User: The target is a DUF5666 domain-containing protein from a marine sediment metagenome, and the binder is a nanobody.

Target sequence: MGAIRKSVTKSITAENVFTDLIQVDKGDTGSISVSGTFVATVTLQRRLDGANWRDIESYTAQTEKDFEVGEGSEIRLGVKTGDYTSGTVEARLGI

Starting nanobody: DVQLVESGGGLVQPGGSLRLSCAASGDVERIIFSGWYRQAPGKQRELVATITHGGTIDYADSVKGRFTISRDNAKNTVYLQMNSLRPEDTAVYYCNAFFLKEKDRLKEYWGQGTLVTVSS

A model of the two together, with the target as the first chain:
């Protein structure tokens, strides 16, 4: 597989809002960026079965970090129901 | 690097119990997320239970009330207590974990699996 840079982004001002999913292959390095001025819990989620999203880690402040999955995964980043208070979250996932 | 090793699988009669362990070894900093998954022959791998760094636990509906996930951070070990086992619980059980490396990198590892067979 040739690597083509890809990213998904979302400006989030409400609960239950996520980036579009991004497919991450085993061994690829992805990137996470949470920025903006906000009061919210931003959650990284992973899906393996095409159906069920699972919480991996949550962030309450500006965050920059990489990730690597051990198996081909669908990944999204966003704010779950009940986790938004105020402001704008700028969420980004890249590969 | 890091290795995850499952243990505790085996043959058990319906209604019996097993306790699985998933021990992390190697250059381990901090577990962010851990889970147990299972895969029966010819089926997709399915979630059984997960536990986050903050202690949030999630179970598949099919195991709620029968299985309990827990964690010992000092030993970097995650456990799955399986009670009231049924033949449909037969599968290879895999653990996974995301570890925080160098403060800004999450890396996931999977174990090689341990077989659980529930049969008369």
């Amino acid at each position: 597989m040739g690597a083509i840079r890809k990213s998904v982004t979302k400006s989030i001002t409400a609960e239950n809002v996520f980036t579009d999913l991004i497919q991450v292959d085993k061994g690829d390095t992805g990137s996470i960026s949470v920025s903006g001025t906000f009061v919210a819990t931003v959650t990284l989620q992973r899906r393996l079965d095409g159906a069920n999203w699972r919480d991996i880690e949550s962030y309450t402040a500006q965050t920059e970090k990489d990730f690597e999955v051990g198996e081909g995964s669908e990944i999204r980043l966003g704010v779950k129901t009940g986790d938004y208070t105020s402001g704008t979250v700028e969420a980004r996932l890249g590969i | 690097d890091v290795q995850l090793v499952e243990s505790g699988g085996g043959l058990v009669q319906p209604g019996g119990s097993l306790r699985l362990s998933c021990a992390a070894s190697g250059d381990v900093e901090r577990i962010i997320f851990s889970g147990w998954y299972r895969q029966a022959p010819g089926k997709q791998r399915e979630l059984v239970a997960t536990i986050t760094h903050g202690g949030t636990i999630d179970y598949a509906d099919s195991v709620k009330g029968r299985f309990t996930i827990s964690r010992d951070n000092a030993k970097n070990t995650v456990y799955l207590q399986m009670n009231s086992l049924r033949p449909e619980d037969t599968a290879v059980y895999y653990c996974n974990a995301f570890f925080l490396k160098e403060k800004d990198r999450l890396k996931e590892y999977w174990g090689q699996g341990t077989l659980v067979t529930v049969s008369s």

Where do they meet?

Reply: The site comprises strand residues of the target, including Arg46, Arg54 to Glu57 and Glu64 to Glu68, plus Leu48 and Val69 to Glu71 in loops. The nanobody's CDR3 forms backbone hydrogen bonds with target Asp66 and Glu68, while CDR1, CDR2 and framework residues add nonpolar contacts and salt bridges. All structures and binding effects here are inferred by computation, not measured. Numbering runs sequentially along each chain, without an antibody scheme.

User: What does p.Arg105Tyr do in the nanobody's CDR3?

Reply: Predicted binding is essentially unchanged. Arg105 forms a salt bridge with target Glu68, whereas tyrosine hydrogen-bonds to it and rests against target Asp66. The new contacts may offset the lost charge pairing. The starting design remains the running best.

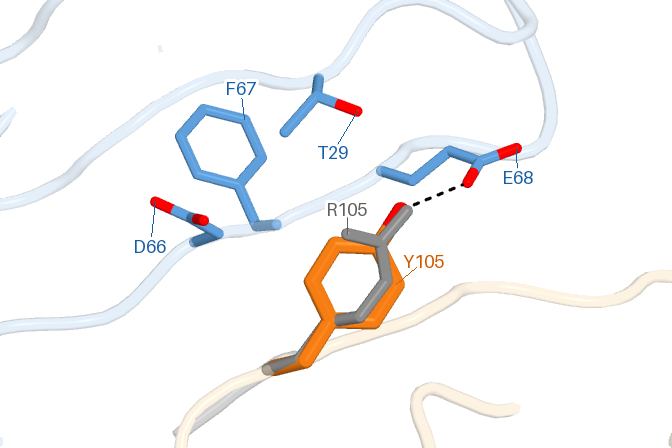
p.Arg105Tyr near target Asp66 and Glu68, with the old side chain gray, the new one orange and target residues blue. Each close-up shows one of several predicted models, with close polar atoms joined by dashes; only those that persist from model to model count as bonds in the text.

User: What about p.Phe98Ile, also in CDR3?

Reply: It gives a predicted loss. Phe98 lies against target Arg46 and Ile56, but isoleucine reaches only Ile56. Binder Tyr37 and Asn96 gain hydrogen bonds to Arg46, yet these apparently cannot replace a flat ring against that arginine. Phenylalanine stays.

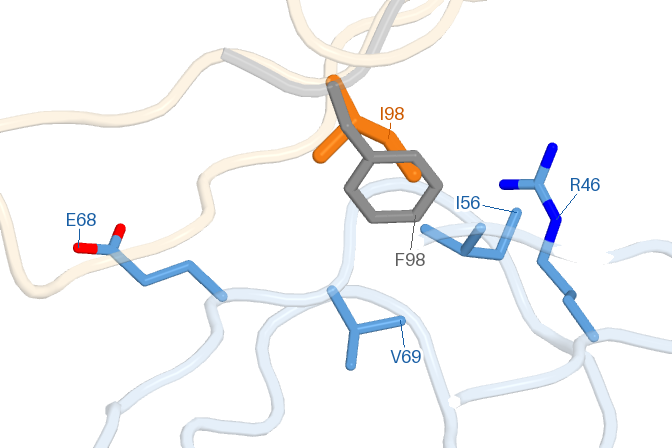
p.Phe98Ile with target Arg46 and Ile56.

User: And p.Ile32Ala/p.Ser34Ala in CDR1?

Reply: This candidate brings a predicted gain and becomes the running best. Ile32 presses against target Glu57, while alanine only grazes it and Ile56. Binder Arg30 now forms a salt bridge with Glu57, despite approaching the like-charged target Lys65. Trimming residue 32 may make room for that pairing. Position 34 has no lasting contact either way, but neither substitution can be credited alone.

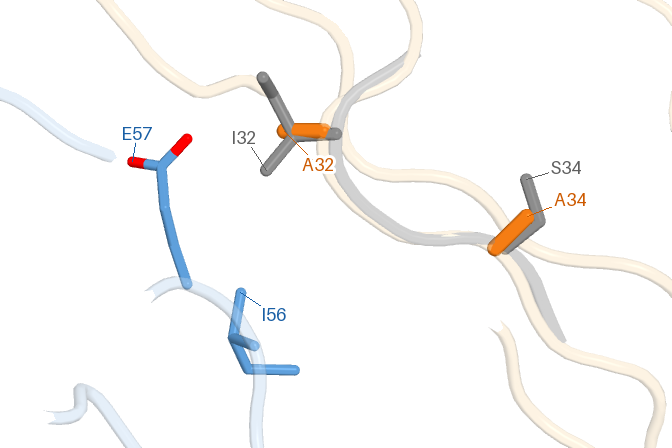
p.Ile32Ala/p.Ser34Ala beside target Ile56 and Glu57.

User: With both alanines in place, how does p.Glu102Arg/p.Asp104Gly fare?

Reply: The result is a predicted loss, so it is dropped. CDR3 position 102 stays clear of the target with either side chain. Asp104 has a backbone hydrogen bond to target Asp66, whereas glycine merely brushes Lys65 and Asp66.

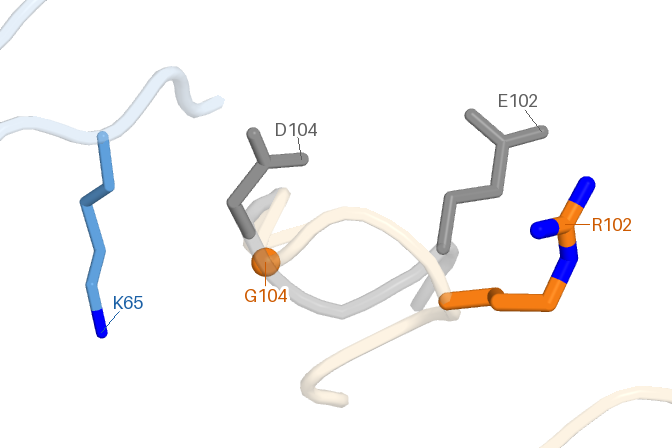
p.Glu102Arg/p.Asp104Gly with target Lys65.

User: What happens with p.Asp104Gln/p.Glu108Asn in CDR3?

Reply: A large predicted loss rules it out. Gln104 keeps the backbone bond and touches target Lys65. Glu108 has a salt bridge to target Arg46, which asparagine reduces to a neutral hydrogen bond, also giving up the Val69 contact and the bond to Gly70's backbone. Losing that charge is a plausible cause, though both positions change.

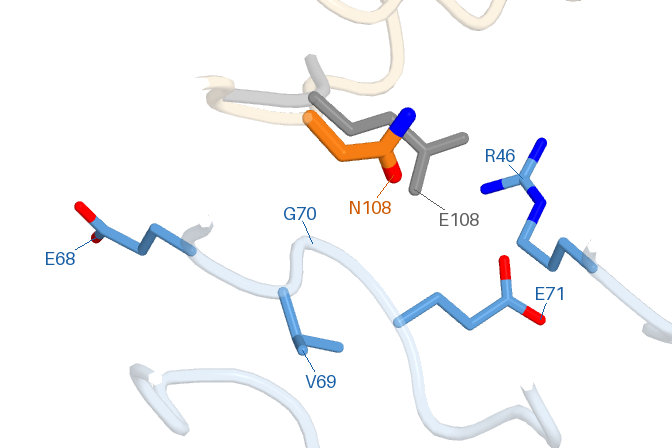
p.Glu108Asn near target Arg46, Val69 and Gly70.

User: And p.Asp104Gly by itself?

Reply: That too is a predicted loss, so Asp104 stays. The backbone bond to target Asp66 again disappears, perhaps because glycine loosens the loop. This substitution is enough to cause a loss without any change at 102.

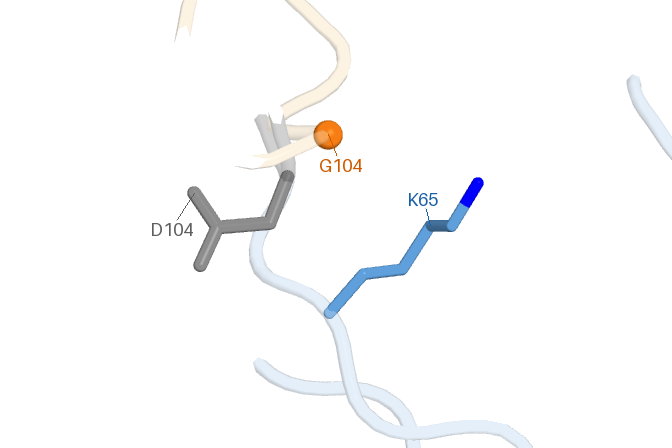
p.Asp104Gly beside target Lys65.

User: How about p.Asp104Thr/p.Glu108Tyr?

Reply: The predicted loss is large, and the candidate is discarded. It has no reliably modelled binding position, so its contacts are unknown. Tyrosine is bulky and lacks the charge with which Glu108 pairs with target Arg46, but threonine may contribute too.

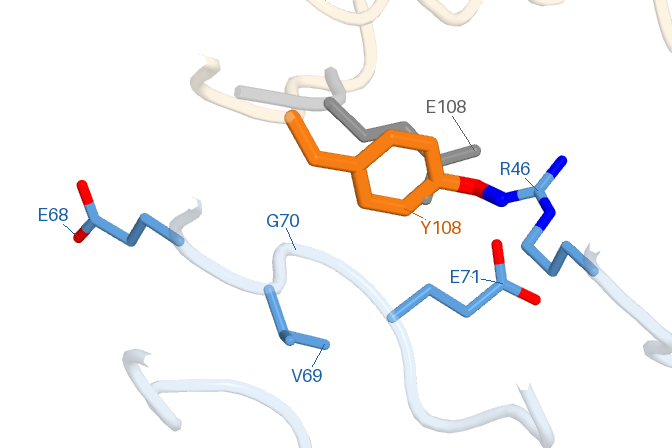
p.Glu108Tyr with target Arg46 and Glu68 to Glu71.

User: What does p.Leu106Arg do in CDR3?

Reply: It causes a large predicted loss, with no trustworthy placement on the target. Leu106 nestles against target Glu57, Lys65 and Phe67 while its backbone bonds to Asp66 and Glu68. A long, charged side chain probably fits poorly against Phe67 and may disturb that backbone pairing. Leucine is retained.

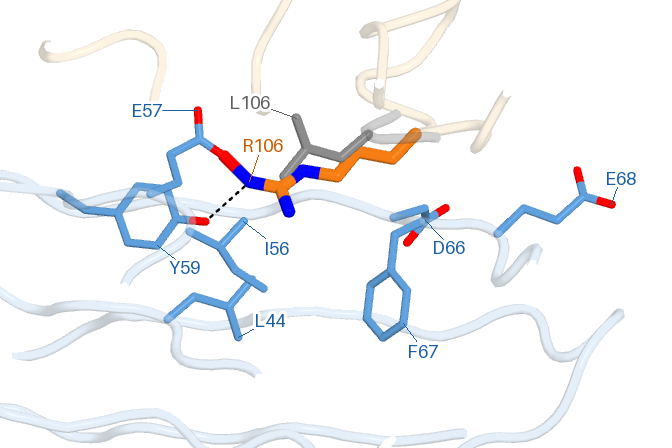
p.Leu106Arg among target Leu44, Glu57, Tyr59 and Phe67.

User: And p.Asn96Lys/p.Phe98Ile?

Reply: This CDR3 pair is rejected with a large predicted loss and an uncertain binding arrangement. In the running best, Asn96 sits at the fringe of target Arg46, and Phe98 covers Arg46, Ile56 and Val69. Isoleucine alone is unfavorable in the starting design, and lysine might add repulsion with Arg46.

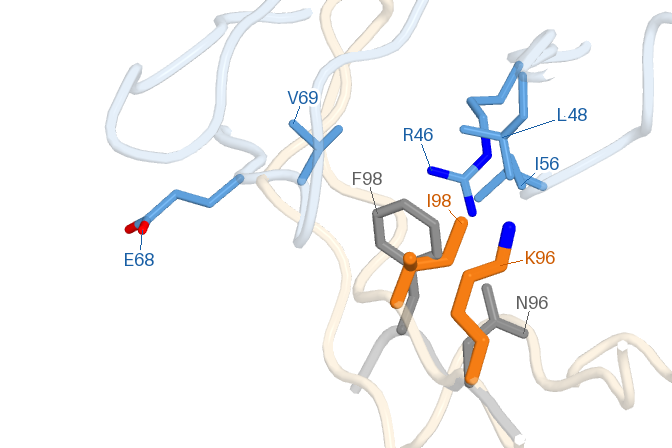
p.Asn96Lys/p.Phe98Ile laid onto the earlier design's pose, near target Arg46 and Ile56.

User: What of p.Asn96Lys/p.Leu106Tyr?

Reply: Again a large loss is predicted, without a dependable complex, and neither is kept. Lysine could repel target Arg46, and tyrosine could be too large for leucine's place beside target Phe67. Their effects cannot be separated.

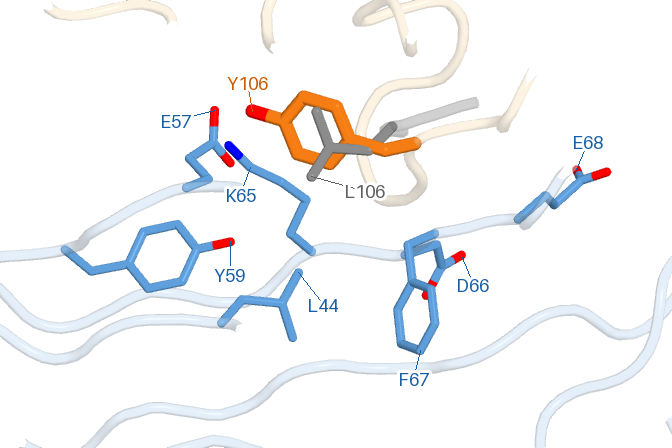
p.Leu106Tyr laid onto the earlier design's pose, near target Tyr59 and Phe67.

User: How does p.Arg30Lys/p.Leu106Arg compare?

Reply: It shows a large predicted loss and is set aside. No convincing arrangement emerges, so whether lysine preserves Arg30's salt bridge to target Glu57 is unknown. Arg106 alone has a similar outcome, so this says little about Lys30.

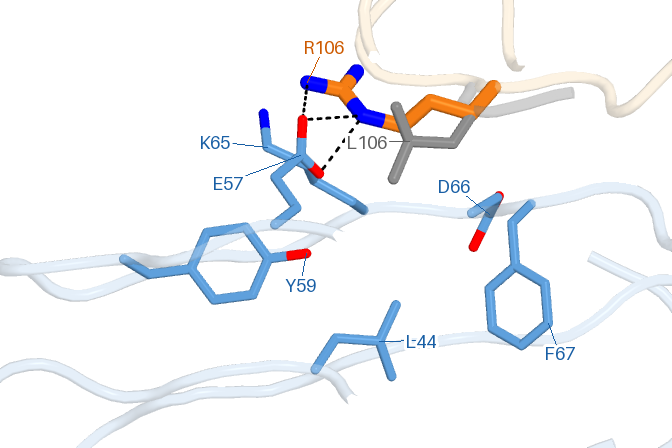
p.Leu106Arg near target Glu57, Lys65 and Phe67.

User: And p.Glu29Ser/p.Arg30Ser in CDR1?

Reply: A predicted loss leaves the running best unchanged. Neither Glu29 nor its replacement engages the target. Ser30 loses the salt bridge to target Glu57, which seems to outweigh any relief from removing a positive charge near target Lys65.

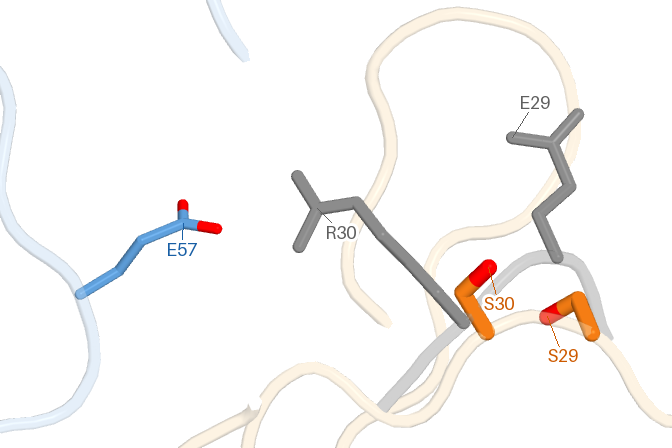
p.Glu29Ser/p.Arg30Ser with target Glu57.

User: What comes of p.Ala32Tyr/p.Asp104Glu?

Reply: The pair produces a large predicted loss and is not adopted. Glu104 keeps the backbone bond to target Asp66. Tyr32 leans on target Glu57 far more than alanine does, and binder Arg30 loses its salt bridge there. That fits the idea of crowding at 32, though Glu104 may share responsibility.

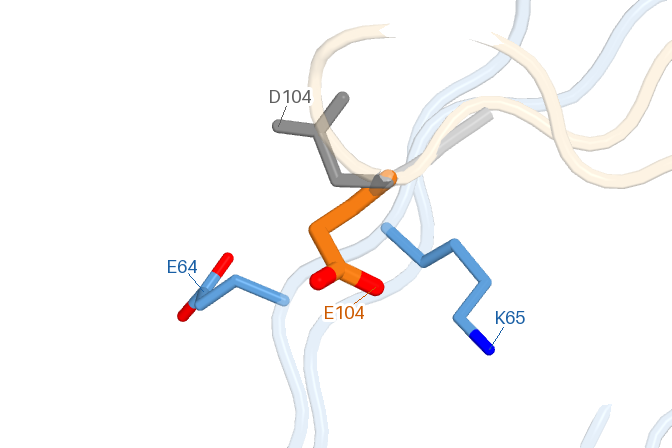
p.Asp104Glu beside target Glu64 and Lys65.

User: What about p.Glu102Ser/p.Glu108Asp?

Reply: A predicted gain makes this the running best. Position 102 still makes no lasting contact. Asp108 preserves the salt bridge to target Arg46 and the contacts along Glu68 to Gly70, adding a backbone-to-backbone hydrogen bond with Gly70. Binder Tyr37 and Asn96 also bond to Arg46, although Phe98 leaves target Val69. The shorter acid may draw the backbones closer, but its effect is not isolated from serine's.

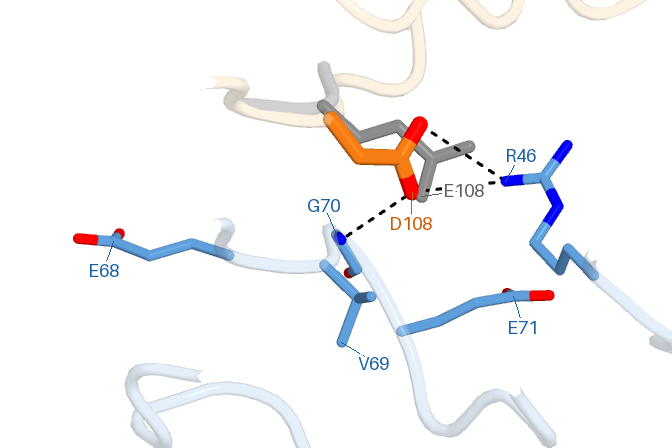
p.Glu108Asp with target Arg46, Glu68 and Gly70.

User: Building on that, what does p.Phe99Ile do in CDR3?

Reply: It yields a predicted gain and is carried forward as the running best. Neither side chain holds a contact with the target, so direct contacts do not explain it. Elsewhere, binder Asp104 trades its backbone bond to target Asp66 for a salt bridge with Lys65, and binder Leu106 leaves target Glu57. The loop may be settling differently.

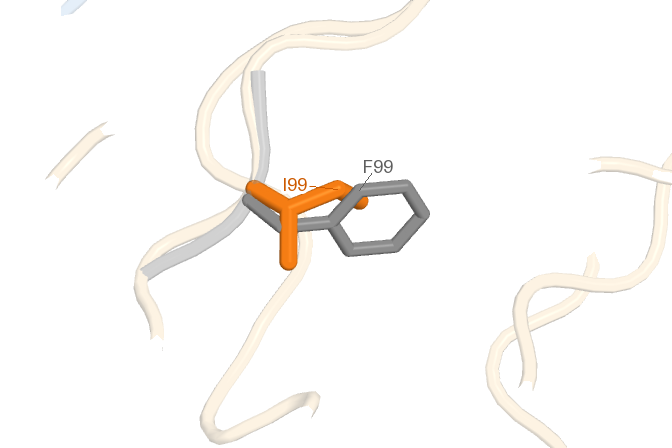
p.Phe99Ile, with no target residue close enough to be drawn.

User: And p.Phe98Val/p.Asp108Asn?

Reply: Here the predicted loss is large, so both are dropped. Val98 touches target Ile56 but no longer Arg46. Asn108 bonds to the backbone of target Gly70 and Glu71, but loses the Arg46 salt bridge and the backbone-to-backbone pairing. Both positions thus release Arg46, which a new salt bridge from binder Lys101 to target Glu68 apparently cannot offset.

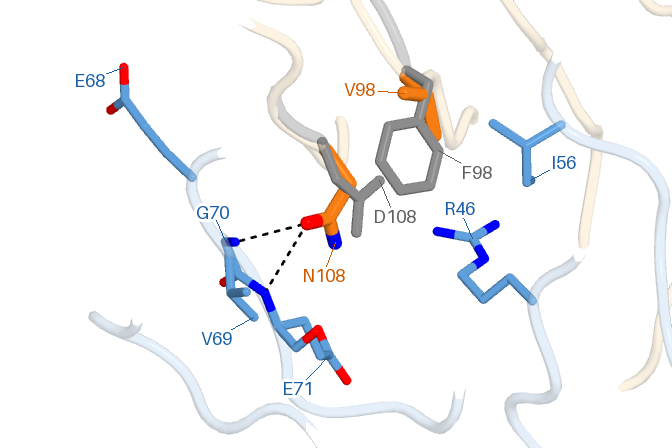
p.Phe98Val/p.Asp108Asn near target Arg46, Ile56 and Gly70.

User: How does p.Ala32Val/p.Phe98Glu turn out?

Reply: It is discarded with a large predicted loss. Val32 makes fuller contact with target Ile56 and Glu57, and Glu98 forms a salt bridge with target Arg46 while still touching Ile56. However, binder Asp104 loses its salt bridge to target Lys65, and Asp108 its backbone bond to target Glu68. An extra charge pair may be a poor exchange for the ring, though valine could also matter.

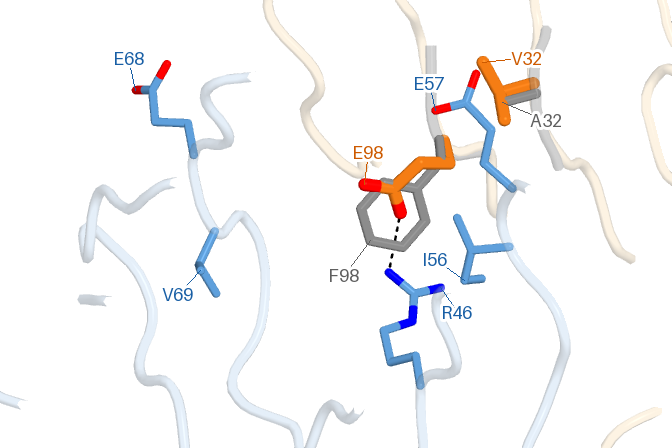
p.Ala32Val/p.Phe98Glu with target Arg46, Ile56 and Glu57.

User: What about p.Ala32Glu/p.Phe33Gly in CDR1?

Reply: The outcome is a large predicted loss, and the running best stands. Glu32 puts a negative charge against target Glu57. Gly33 gains a backbone bond to target Ile56 but removes the ring that covers it, and binder Asp108 loses its backbone bond to target Glu68. Repulsion and lost nonpolar contact could both contribute.

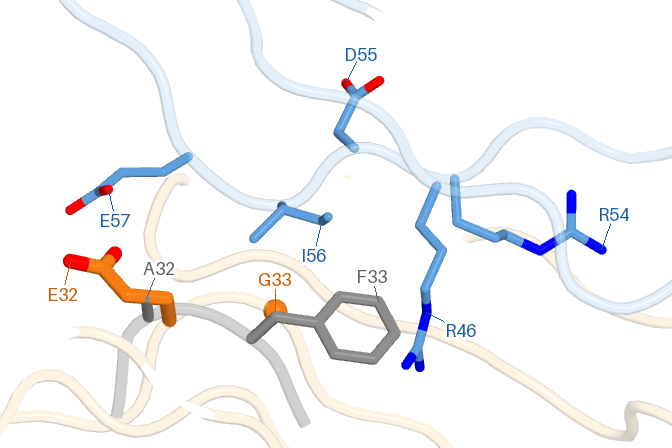
p.Ala32Glu/p.Phe33Gly beside target Ile56 and Glu57.

User: And p.Asp104Ser/p.Leu106Pro?

Reply: A large predicted loss, with no credible bound arrangement, excludes it. Serine lacks the charge that pairs Asp104 with target Lys65. Proline lacks a backbone NH, so it probably disrupts the pairing Leu106 makes with target Asp66 and Glu68. Either could be responsible.

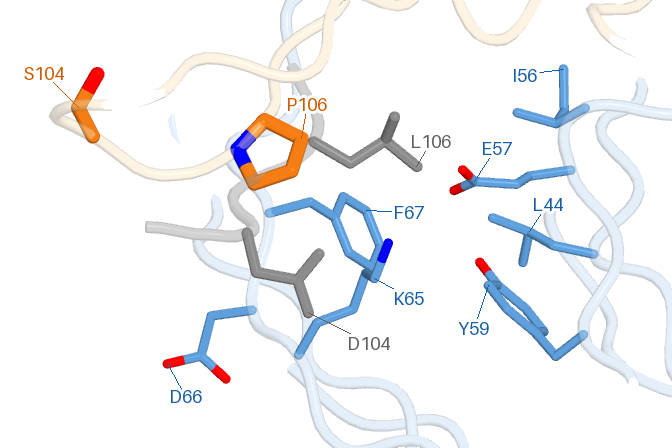
p.Asp104Ser/p.Leu106Pro near target Lys65, Asp66 and Phe67.

User: Which design is best overall?

Reply: The one carrying p.Ile32Ala/p.Ser34Ala/p.Phe99Ile/p.Glu102Ser/p.Glu108Asp, with a large predicted gain over the start and a confidently modelled interface.

Final nanobody: DVQLVESGGGLVQPGGSLRLSCAASGDVERIAFAGWYRQAPGKQRELVATITHGGTIDYADSVKGRFTISRDNAKNTVYLQMNSLRPEDTAVYYCNAFILKSKDRLKDYWGQGTLVTVSS

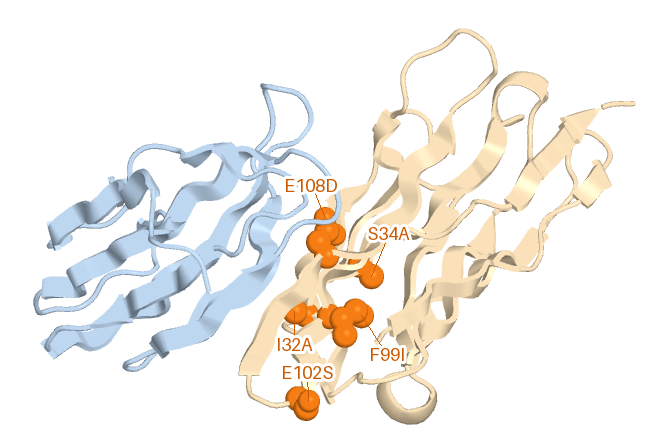
The final complex, with the target pale blue, the binder pale orange and side chains that differ from the start as orange spheres.

User: What does this target want from a binder?

Reply: The predictions favor a CDR3 whose backbone pairs with target Asp66, Glu68 and Gly70, with leucine at 106 against Phe67. They favor surrounding target Arg46 with an aromatic ring at binder position 98, a neutral hydrogen-bonding group at 96 and an acid at 108, aspartate in the best design. Binder Asp104 suits target Lys65, and binder Phe33 covers target Ile56. A small residue at 32 appears to let binder Arg30 reach target Glu57. Isoleucine at 99 seems to help indirectly, and 105 tolerates tyrosine.

The binder's Tyr37 and Trp110 against target Leu48, and its Arg45 and Asp58 paired with target Glu71 and Arg54 respectively, complete the interface, although no candidate tests them.

The predictions disfavor arginine at 106, glycine at 104 and giving up the ring at 98. On the evidence of paired substitutions only, they also argue against a neutral residue at 108, lysine at 96, tyrosine or proline at 106, serine at 30, glycine at 33, and bulk or negative charge at 32.